Minibinder mutations against a DUF4326 domain-containing protein

The target is a DUF4326 domain-containing protein from Pseudomonadota.

Target sequence: MTPKRIQLRRARGWRMPENTVKVDRSTPWGNPFITGKHGTRAECVELYRGLMAGFICLTTFNADKQKAAREHVIHHIDELRGKNLACWCPPDAPCHADVLLEIANREETP

Starting binder sequence: MSKEEIKKEMLKLLKEMREELKEDLKNPMGKRSFKMSKELEKELEKVGGEDVKEVIEKYRIKKQIIFRATEKADRFIELAKQLQ

The predicted pose of the binder on its target:
Amino acid sequence: MTPKRIQLRRARGWRMPENTVKVDRSTPWGNPFITGKHGTRAECVELYRGLMAGFICLTTFNADKQKAAREHVIHHIDELRGKNLACWCPPDAPCHADVLLEIANREETP
Amino acid sequence: MSKEEIKKEMLKLLKEMREELKEDLKNPMGKRSFKMSKELEKELEKVGGEDVKEVIEKYRIKKQIIFRATEKADRFIELAKQLQ
């Protein structure tokens, strides 16, 4: 099965599927760029994508959080290989989990 | 460091980091960041060290000043913290 993004839900009876890792803001996998504060959802995901590509945003004034987020991914991304990633974002919206899926499941990283 | 010395070091770093972005100009993010960093430099040159914090705040979120995560970017961020 191809790893996919899963939406966390609060509905009665909902359970997180097997082989799934939570990557929301309560975890070290969270996006340090906050929708509404640092930009739109799409902008914050693109900032996250830039961060994982080795670029840092100077004007969001949260560099320590950006570095921590990037360091966590660098050292732990293998833990996400082959796993579904759960976050609160709607399925039709951009989410930093999409970035994590790409990184975790590529065959080689430079 | 005095606020004026901080401003001078920030300007030096902006120029150096922007030069590094020239290798990223095919990427729309790199091109956008190059343009925005150039505008930030021009605005900083207009003010003394006492006003640097206000100029940087003008370039918050929606300007998205992004550089490669290098020691130079770290130094710039450290200097900005000293102004807070």
């Amino acid at each position: 099965m191809t790893p996919k993004r899963i939406q966390l839900r609060r509905a009665r009876g909902w359970r997180m599927p097997e082989n799934t890792v939570k990557v929301d803001r309560s975890t070290p996998w969270g996006n340090p760029f906050i929708t509404g504060k640092h930009g739109t959802r799409a902008e914050c995901v693109e900032l996250y994508r830039g961060l994982m590509a080795g670029f840092i945003c100077l004007t969001t004034f949260n560099a320590d959080k950006q570095k921590a987020a990037r360091e966590h991914v660098i050292h732990h991304i293998d833990e996400l290989r082959g796993k579904n990633l759960a976050c609160w974002c709607p399925p039709d919206a951009p989410c930093h989990a999409d970035v994590l899926l790409e990184i975790a499941n590529r065959e080689e990283t430079p | 460091m005095s606020k004026e010395e901080i401003k001078k070091e920030m300007l030096k770093l902006l120029k150096e980091m922007r030069e590094e972005l020239k290798e990223d100009l095919k990427n729309p993010m790199g091109k956008r960041s190059f343009k925005m960093s150039k505008e930030l430099e021009k605005e900083l040159e207009k003010v003394g060290g006492e006003d640097v914090k206000e100029v940087i705040e003008k370039y918050r979120i929606k300007k998205q000043i992004i550089f490669r995560a290098t020691e130079k970017a770290d130094r710039f961020i450290e200097l900005a913290k000293q102004l807070q």

All structures and binding outcomes described here are computational predictions, and none has been measured.

The first design makes the mutation F67V. In the starting binder, loop residue Phe67 forms a backbone-to-backbone hydrogen bond with target Ile56 and rests against target Leu58. Computed binding goes down sharply. The variant cannot be placed reliably on the target, so its contacts are unknown, but a short, branched valine probably cannot cover the leucine as a phenyl ring does. The starting binder remains the incumbent, the best design so far and the one to which new mutations are added.

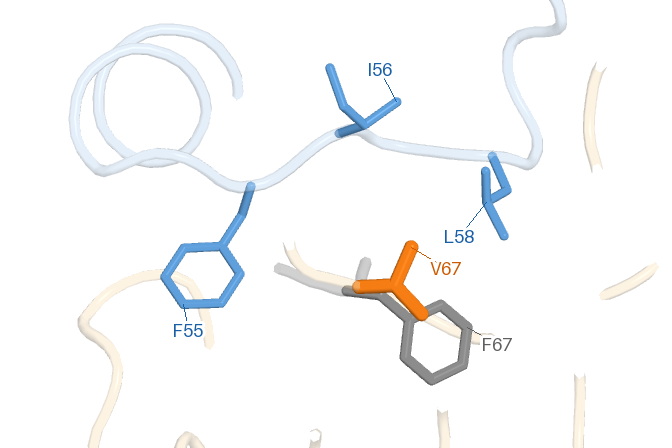
F67V is shown with target Phe55, Ile56 and Leu58, with the old side chain in gray, the new one in orange and target residues in blue. These views use one predicted model apiece and draw its polar contacts as dashes; the description keeps to bonds found in a majority of the models.

F67Y adds a hydroxyl to the same binder ring beside target Leu58. This design comes out behind in the prediction, again without a trustworthy model of the complex. Aromatic character alone seems insufficient, perhaps because the hydroxyl needs extra room or is costly to bury.

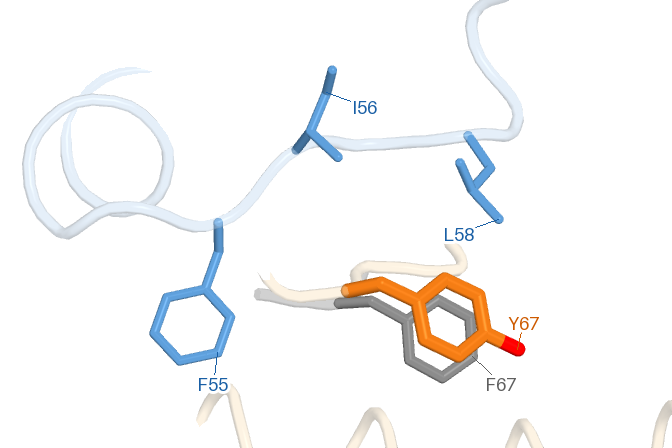
F67Y is shown with target Phe55, Ile56 and Leu58.

D24L replaces a binder loop aspartate that lies against target Phe55. The result is a much poorer predicted binder, with no dependable placement to explain why. Leucine is ordinarily a good partner for an aromatic ring, so the aspartate may have another job, such as shaping its own loop.

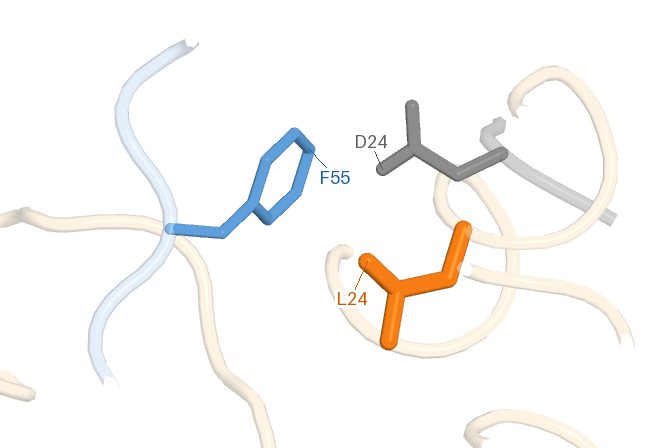
D24L appears beside target Phe55.

R60V changes an arginine in the binder's third helix that touches target Phe61. Computed binding goes up, and this design becomes the incumbent. Val60 meets target Leu58 instead, while binder Ile56 leaves target Phe61 and binder Ile65 gives up its packing and backbone hydrogen bond with target Thr59. A compact nonpolar side chain may let the helix settle more comfortably against this target loop.

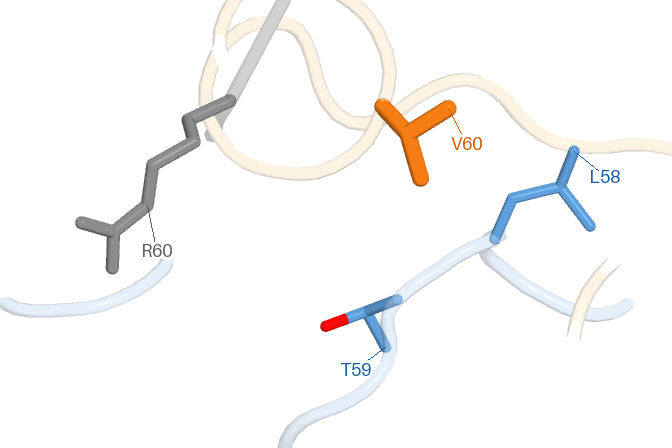
R60V is shown with target Leu58 and Thr59, with the old binder superimposed on the new pose.

A69G+I77V trims two binder side chains. Ala69 hydrogen-bonds backbone to backbone with target Gly54 and touches target Phe55 and Ile56, while Ile77, in the fourth helix, contacts target Ile56, Leu58 and Ala63. The pair is predicted to destabilize the complex. Gly69 only grazes target Gly54 and Ile56, and Val77 keeps just target Ala63. Lost hydrophobic surface and a looser loop could both contribute.

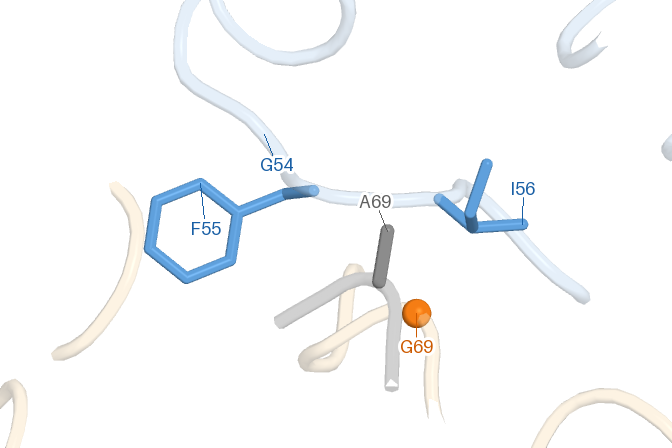
A69G is drawn with target Gly54, Phe55 and Ile56.

I66A shortens a binder loop residue that sits against target Phe55, Ile56 and Cys57. It comes out ahead in the prediction and is carried forward with R60V. Ala66 still reaches target Phe55 and Cys57, binder Asn27 now meets target Phe55, and binder Met29 meets target Gly50 and Phe55. Removing bulk here plausibly lets another part of the binder close in around the target's ring.

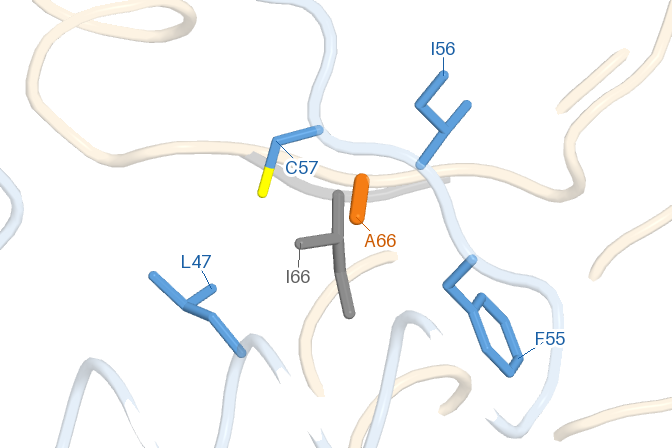
I66A is shown among target Leu47, Phe55, Ile56 and Cys57.

K63Y+A69M changes binder Lys63, which has no persistent target contact, and binder Ala69, which bonds to the backbone of target Gly54 and touches target Ile56. This is a better predicted binder, and both mutations join the incumbent. Tyr63 also lacks a stable partner, whereas Met69 keeps the hydrogen bond and lies against target Gly54, Ile56 and Arg70. Binder Glu57 gains hydrogen bonding to target Thr60 and packing with target Phe61. In exchange, binder Val60 leaves target Leu58, binder Gln64 leaves target His38, and binder Ile65 loses its backbone bond to target Leu58. Methionine's reach may help, but an indirect effect of the tyrosine cannot be excluded.

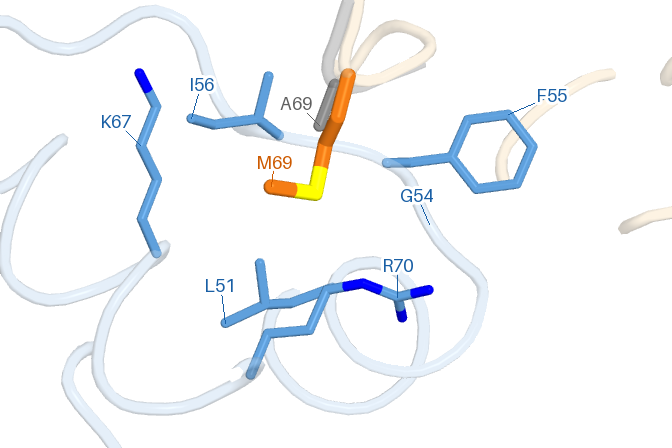
A69M is shown with target Leu51, Gly54, Phe55, Ile56, Lys67 and Arg70.

A66I restores isoleucine where binder Ala66 now touches target Phe55, Ile56 and Cys57. Computed binding goes down, so alanine stays. Ile66 contacts the same residues, but binder Asn27 and Met29 lose target Phe55, and Met29 also loses target Gly50. Gains elsewhere, including a hydrogen bond from binder Gln64 to target Glu43, do not compensate. The reversal supports the idea that a small residue here makes room for other parts of the binder.

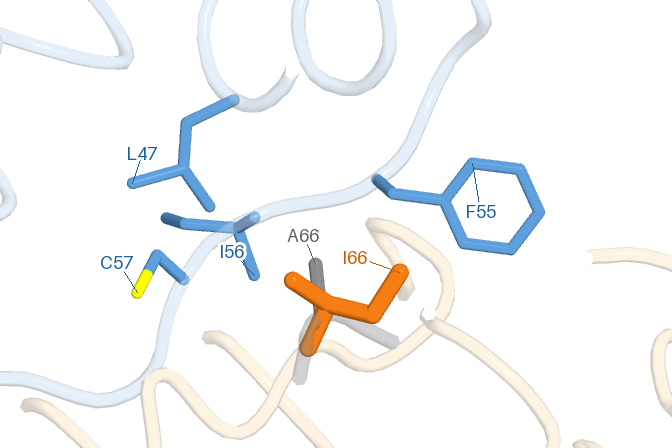
A66I is drawn among target Leu47, Phe55, Ile56 and Cys57.

L21Y alters a leucine in the binder's first helix that leans on target Phe55. The design falls behind the incumbent in the prediction. Tyr21 finds no lasting contact, and binder Glu57 disengages from target Thr60 and Phe61, although binder Val60 and Ile65 return to target Leu58. The larger, more polar ring probably fits the leucine's space poorly and shifts the binder.

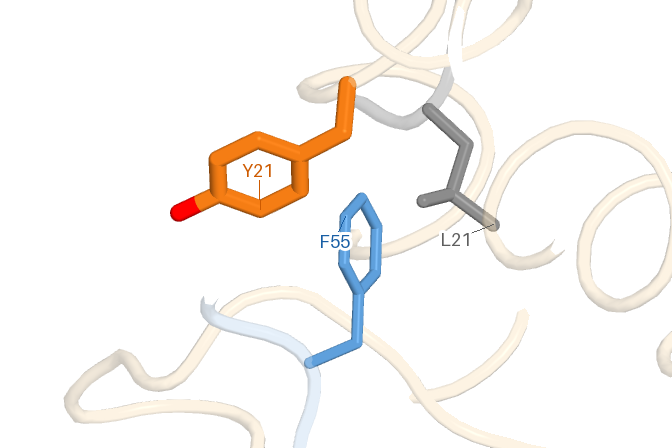
L21Y appears with target Phe55.

M69L swaps the binder methionine that lies against target Gly54, Ile56 and Arg70. Computed binding is essentially unchanged, and the incumbent keeps Met69. Leu69 retains the backbone bond to target Gly54 and contacts target Ile56 and Lys67, while binder Ile61 picks up target Phe61. Reaching target Arg70 therefore appears dispensable.

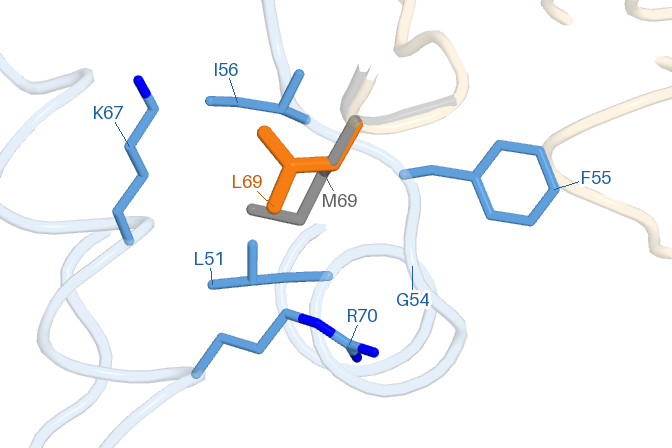
M69L is shown with target Leu51, Gly54, Phe55, Ile56, Lys67 and Arg70.

A66G+M69S changes binder Ala66, which touches target Phe55, Ile56 and Cys57, together with binder Met69, which touches target Gly54, Ile56 and Arg70. The combination is predicted to destabilize the complex severely. Gly66 merely brushes its former partners, and Ser69 holds no regular contact, not even the backbone bond. Binder Arg68 gains a hydrogen bond to the backbone of target Ala53 and packing with target Phe55. Glycine's flexibility and serine's polarity could each loosen the loop from this nonpolar surface, and their effects cannot be separated.

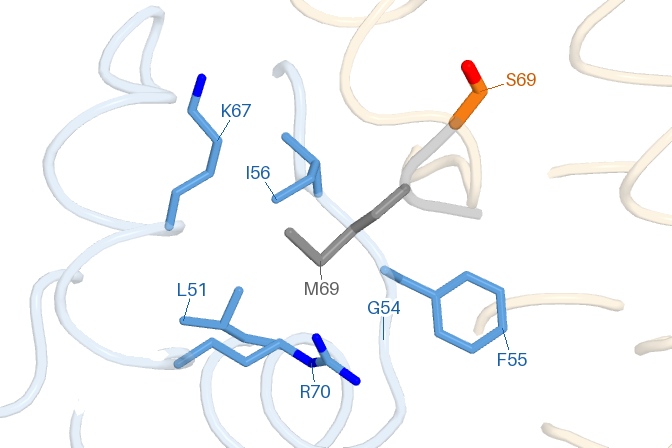
M69S is drawn with target Leu51, Gly54, Phe55, Ile56, Lys67 and Arg70.

I61N puts an amide in the binder's third helix, where Ile61 rests on target His38. It gives a poorer predicted binder. Asn61 only skims target Thr59, binder Glu57 loses its hydrogen bonding to target Thr60, and binder Gln64 leaves target Glu43, though other binder residues gain contact with target Ile56 and Leu58. The isoleucine's nonpolar bulk may help position this helix.

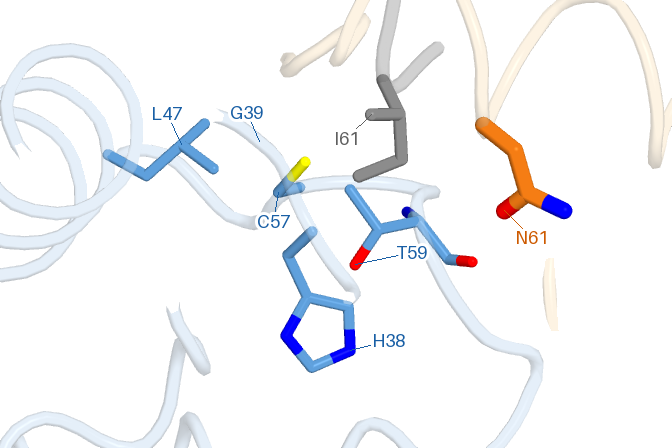
I61N is shown with target His38, Gly39, Leu47, Cys57 and Thr59.

M17I replaces a methionine that reaches from the binder's first helix to target Leu58. Computed binding goes down by a wide margin. Ile17 makes no sustained contact, binder Leu21 loses target Phe55, and binder Glu57 no longer hydrogen-bonds to target Thr60. New contacts from binder Ile65, Arg68 and Ile77 do not offset this. A shorter side chain that branches near the backbone probably cannot span the gap to the target.

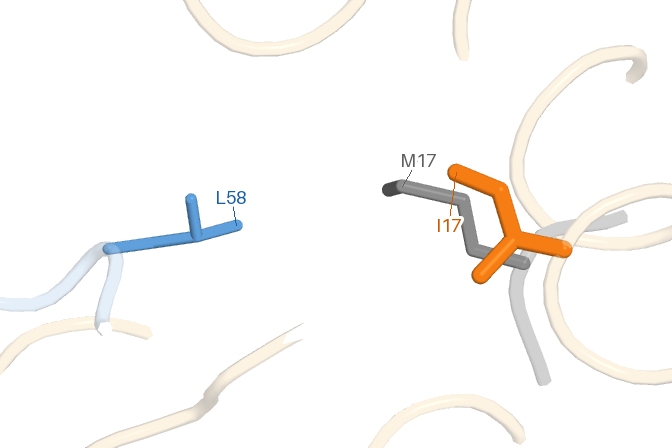
M17I appears with target Leu58.

D24L+M29T changes binder Asp24, beside target Phe55, and binder Met29, which extends from the second helix to target Leu47, Gly50 and Phe55. The pair comes out behind in the prediction. Both new residues touch target Phe55, but Thr29 misses the methionine's other partners. That lost reach may matter, although D24L alone is already unfavorable in the starting binder and could account for the decline.

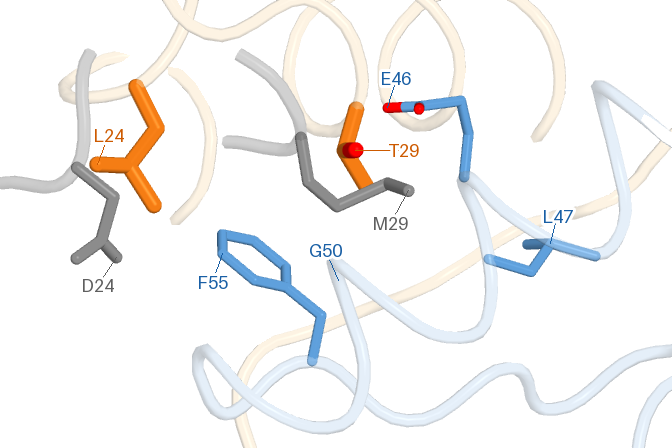
D24L+M29T is shown with target Glu46, Leu47, Gly50 and Phe55.

M69V places a short, branched side chain where binder Met69 contacts target Gly54, Ile56 and Arg70. The prediction puts it about level with the incumbent, which is retained. Val69 keeps the backbone bond and sits against target Gly54, Phe55 and Ile56, and binder Ile61 again gains target Phe61. This position seems to accept several hydrophobic shapes.

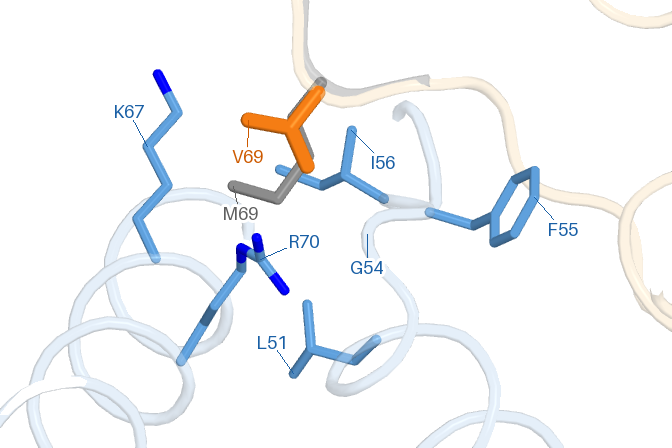
M69V is drawn with target Leu51, Gly54, Phe55, Ile56, Lys67 and Arg70.

K53R+E57L alters the binder's third helix. Lys53 touches target Thr60, while Glu57 hydrogen-bonds to that threonine's backbone and side chain and lies against target Phe61. Together the mutations lower computed binding. Leu57 keeps target Phe61, but Arg53 scarcely reaches target Thr60, and binder Lys81 loses it. Leucine's inability to accept hydrogen bonds through its side chain is a likely cause, though the arginine may contribute.

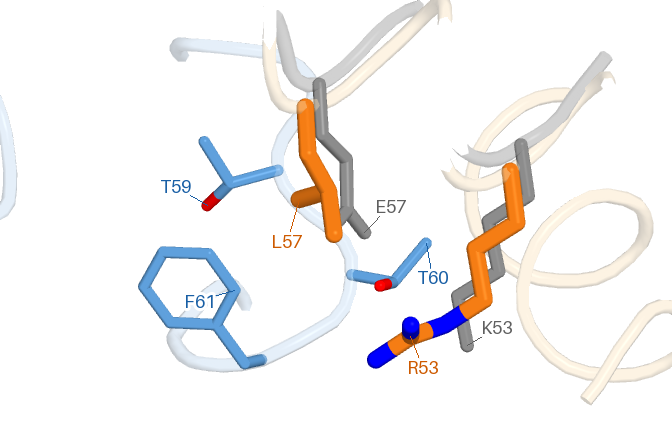
K53R+E57L is shown with target Thr59, Thr60 and Phe61.

F67W enlarges binder Phe67, which pairs with the backbone of target Ile56 and covers target Leu58. The design comes out far behind in the prediction. Trp67 preserves both interactions, while binder Met29 loses target Gly50 and binder Lys81 loses target Thr60. These modest changes do not fully explain so large a drop. Taken with the valine and tyrosine results, it suggests a space closely matched to phenylalanine.

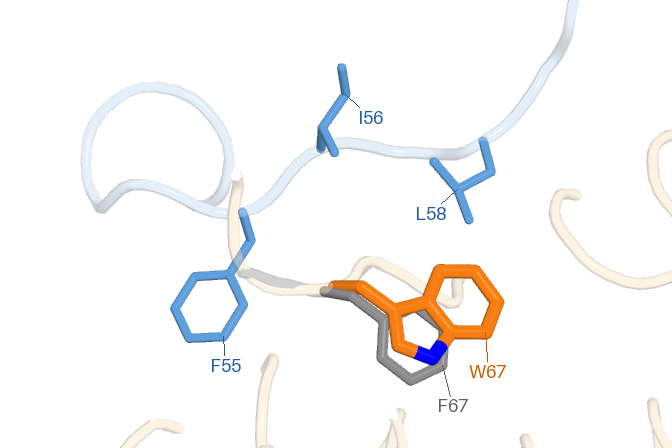
F67W appears with target Phe55, Ile56 and Leu58.

A80T modifies an alanine in the binder's fourth helix that is only just in reach of target Thr60. Computed binding holds about steady, and the mutation is not carried forward. Thr80 does settle against target Thr60, but the added contact appears to be worth little, or is offset by threonine's weaker preference for helices.

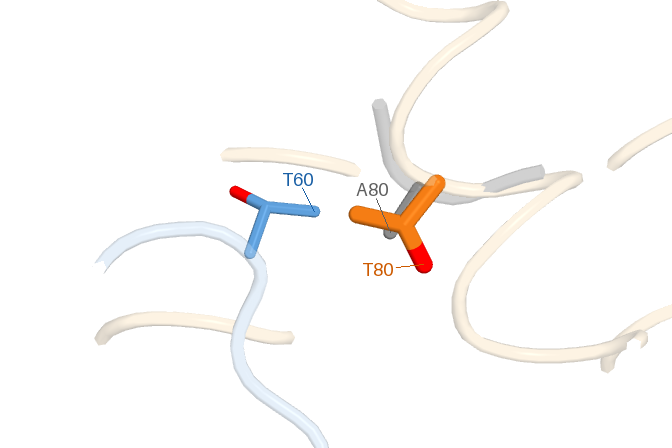
A80T is shown beside target Thr60.

Q64H replaces a binder loop glutamine that lies along target Glu43 and Leu47. The mutation is predicted to destabilize the complex. His64 keeps those partners and adds a hydrogen bond to the backbone of target His38, and binder Val60 regains target Leu58. However, binder Ile61 loses target His38 and binder Ala66 loses target Ile56. The rigid ring may gain its bond at the expense of neighboring packing.

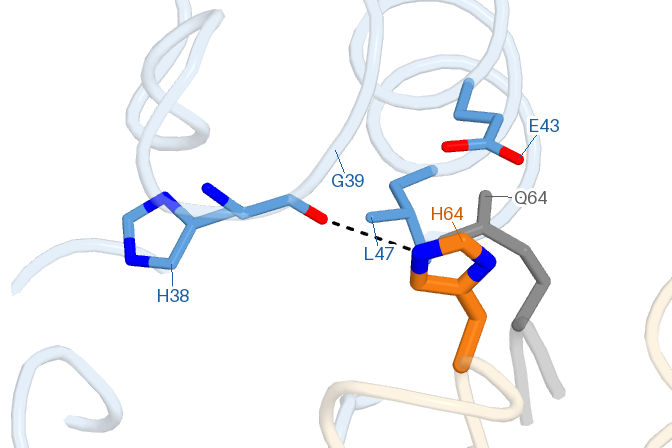
Q64H is drawn with target His38, Gly39, Glu43 and Leu47.

The best design overall carries R60V+K63Y+I66A+A69M. It is a far better predicted binder than the starting design, and its interface is modelled with confidence.

Final binder sequence: MSKEEIKKEMLKLLKEMREELKEDLKNPMGKRSFKMSKELEKELEKVGGEDVKEVIEKYVIKYQIAFRMTEKADRFIELAKQLQ

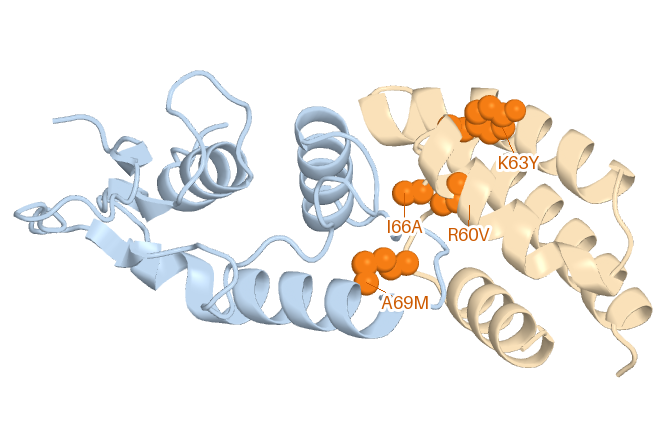
The whole final complex has the target in pale blue and the binder in pale orange, with side chains that differ from the start as orange spheres.

The predictions favor a binder that runs a loop along the target's Gly54 to Leu58 stretch and surrounds it with well-fitted, mostly nonpolar side chains. Binder positions 67 and 69 supply backbone hydrogen bonds to target Ile56 and Gly54, respectively. Position 67 prefers phenylalanine over valine, tyrosine or tryptophan, whereas position 69 does about equally well with methionine, leucine or valine. Position 66 favors alanine over isoleucine, apparently because it lets binder Asn27 and Met29 reach target Phe55.

Around that loop, the favored binder keeps the long, flexible Met17 on target Leu58, which binder Phe76 and Ile77 also contact, and keeps Leu21 and Asp24 against target Phe55. Valine is preferred to arginine at binder position 60, even though Val60 has no direct contact in the final model. Nonpolar Ile61 and flexible Gln64 on the binder suit the region around target His38, Glu43 and Leu47. The polar links include hydrogen bonding from binder Glu57 to target Thr60 and a salt bridge from binder Asp74 to target Lys67, neither tested in isolation.

The predictions argue against extra bulk at binder positions 21, 66 and 67, a shorter side chain at 17, leucine at 24, asparagine at 61 and histidine at 64. They also disfavor the designs with glycine at 66 or with glycine or serine at 69, although these occur only in paired mutations. An added contact does not by itself raise computed binding, so each change is best judged by what it does to the whole interface.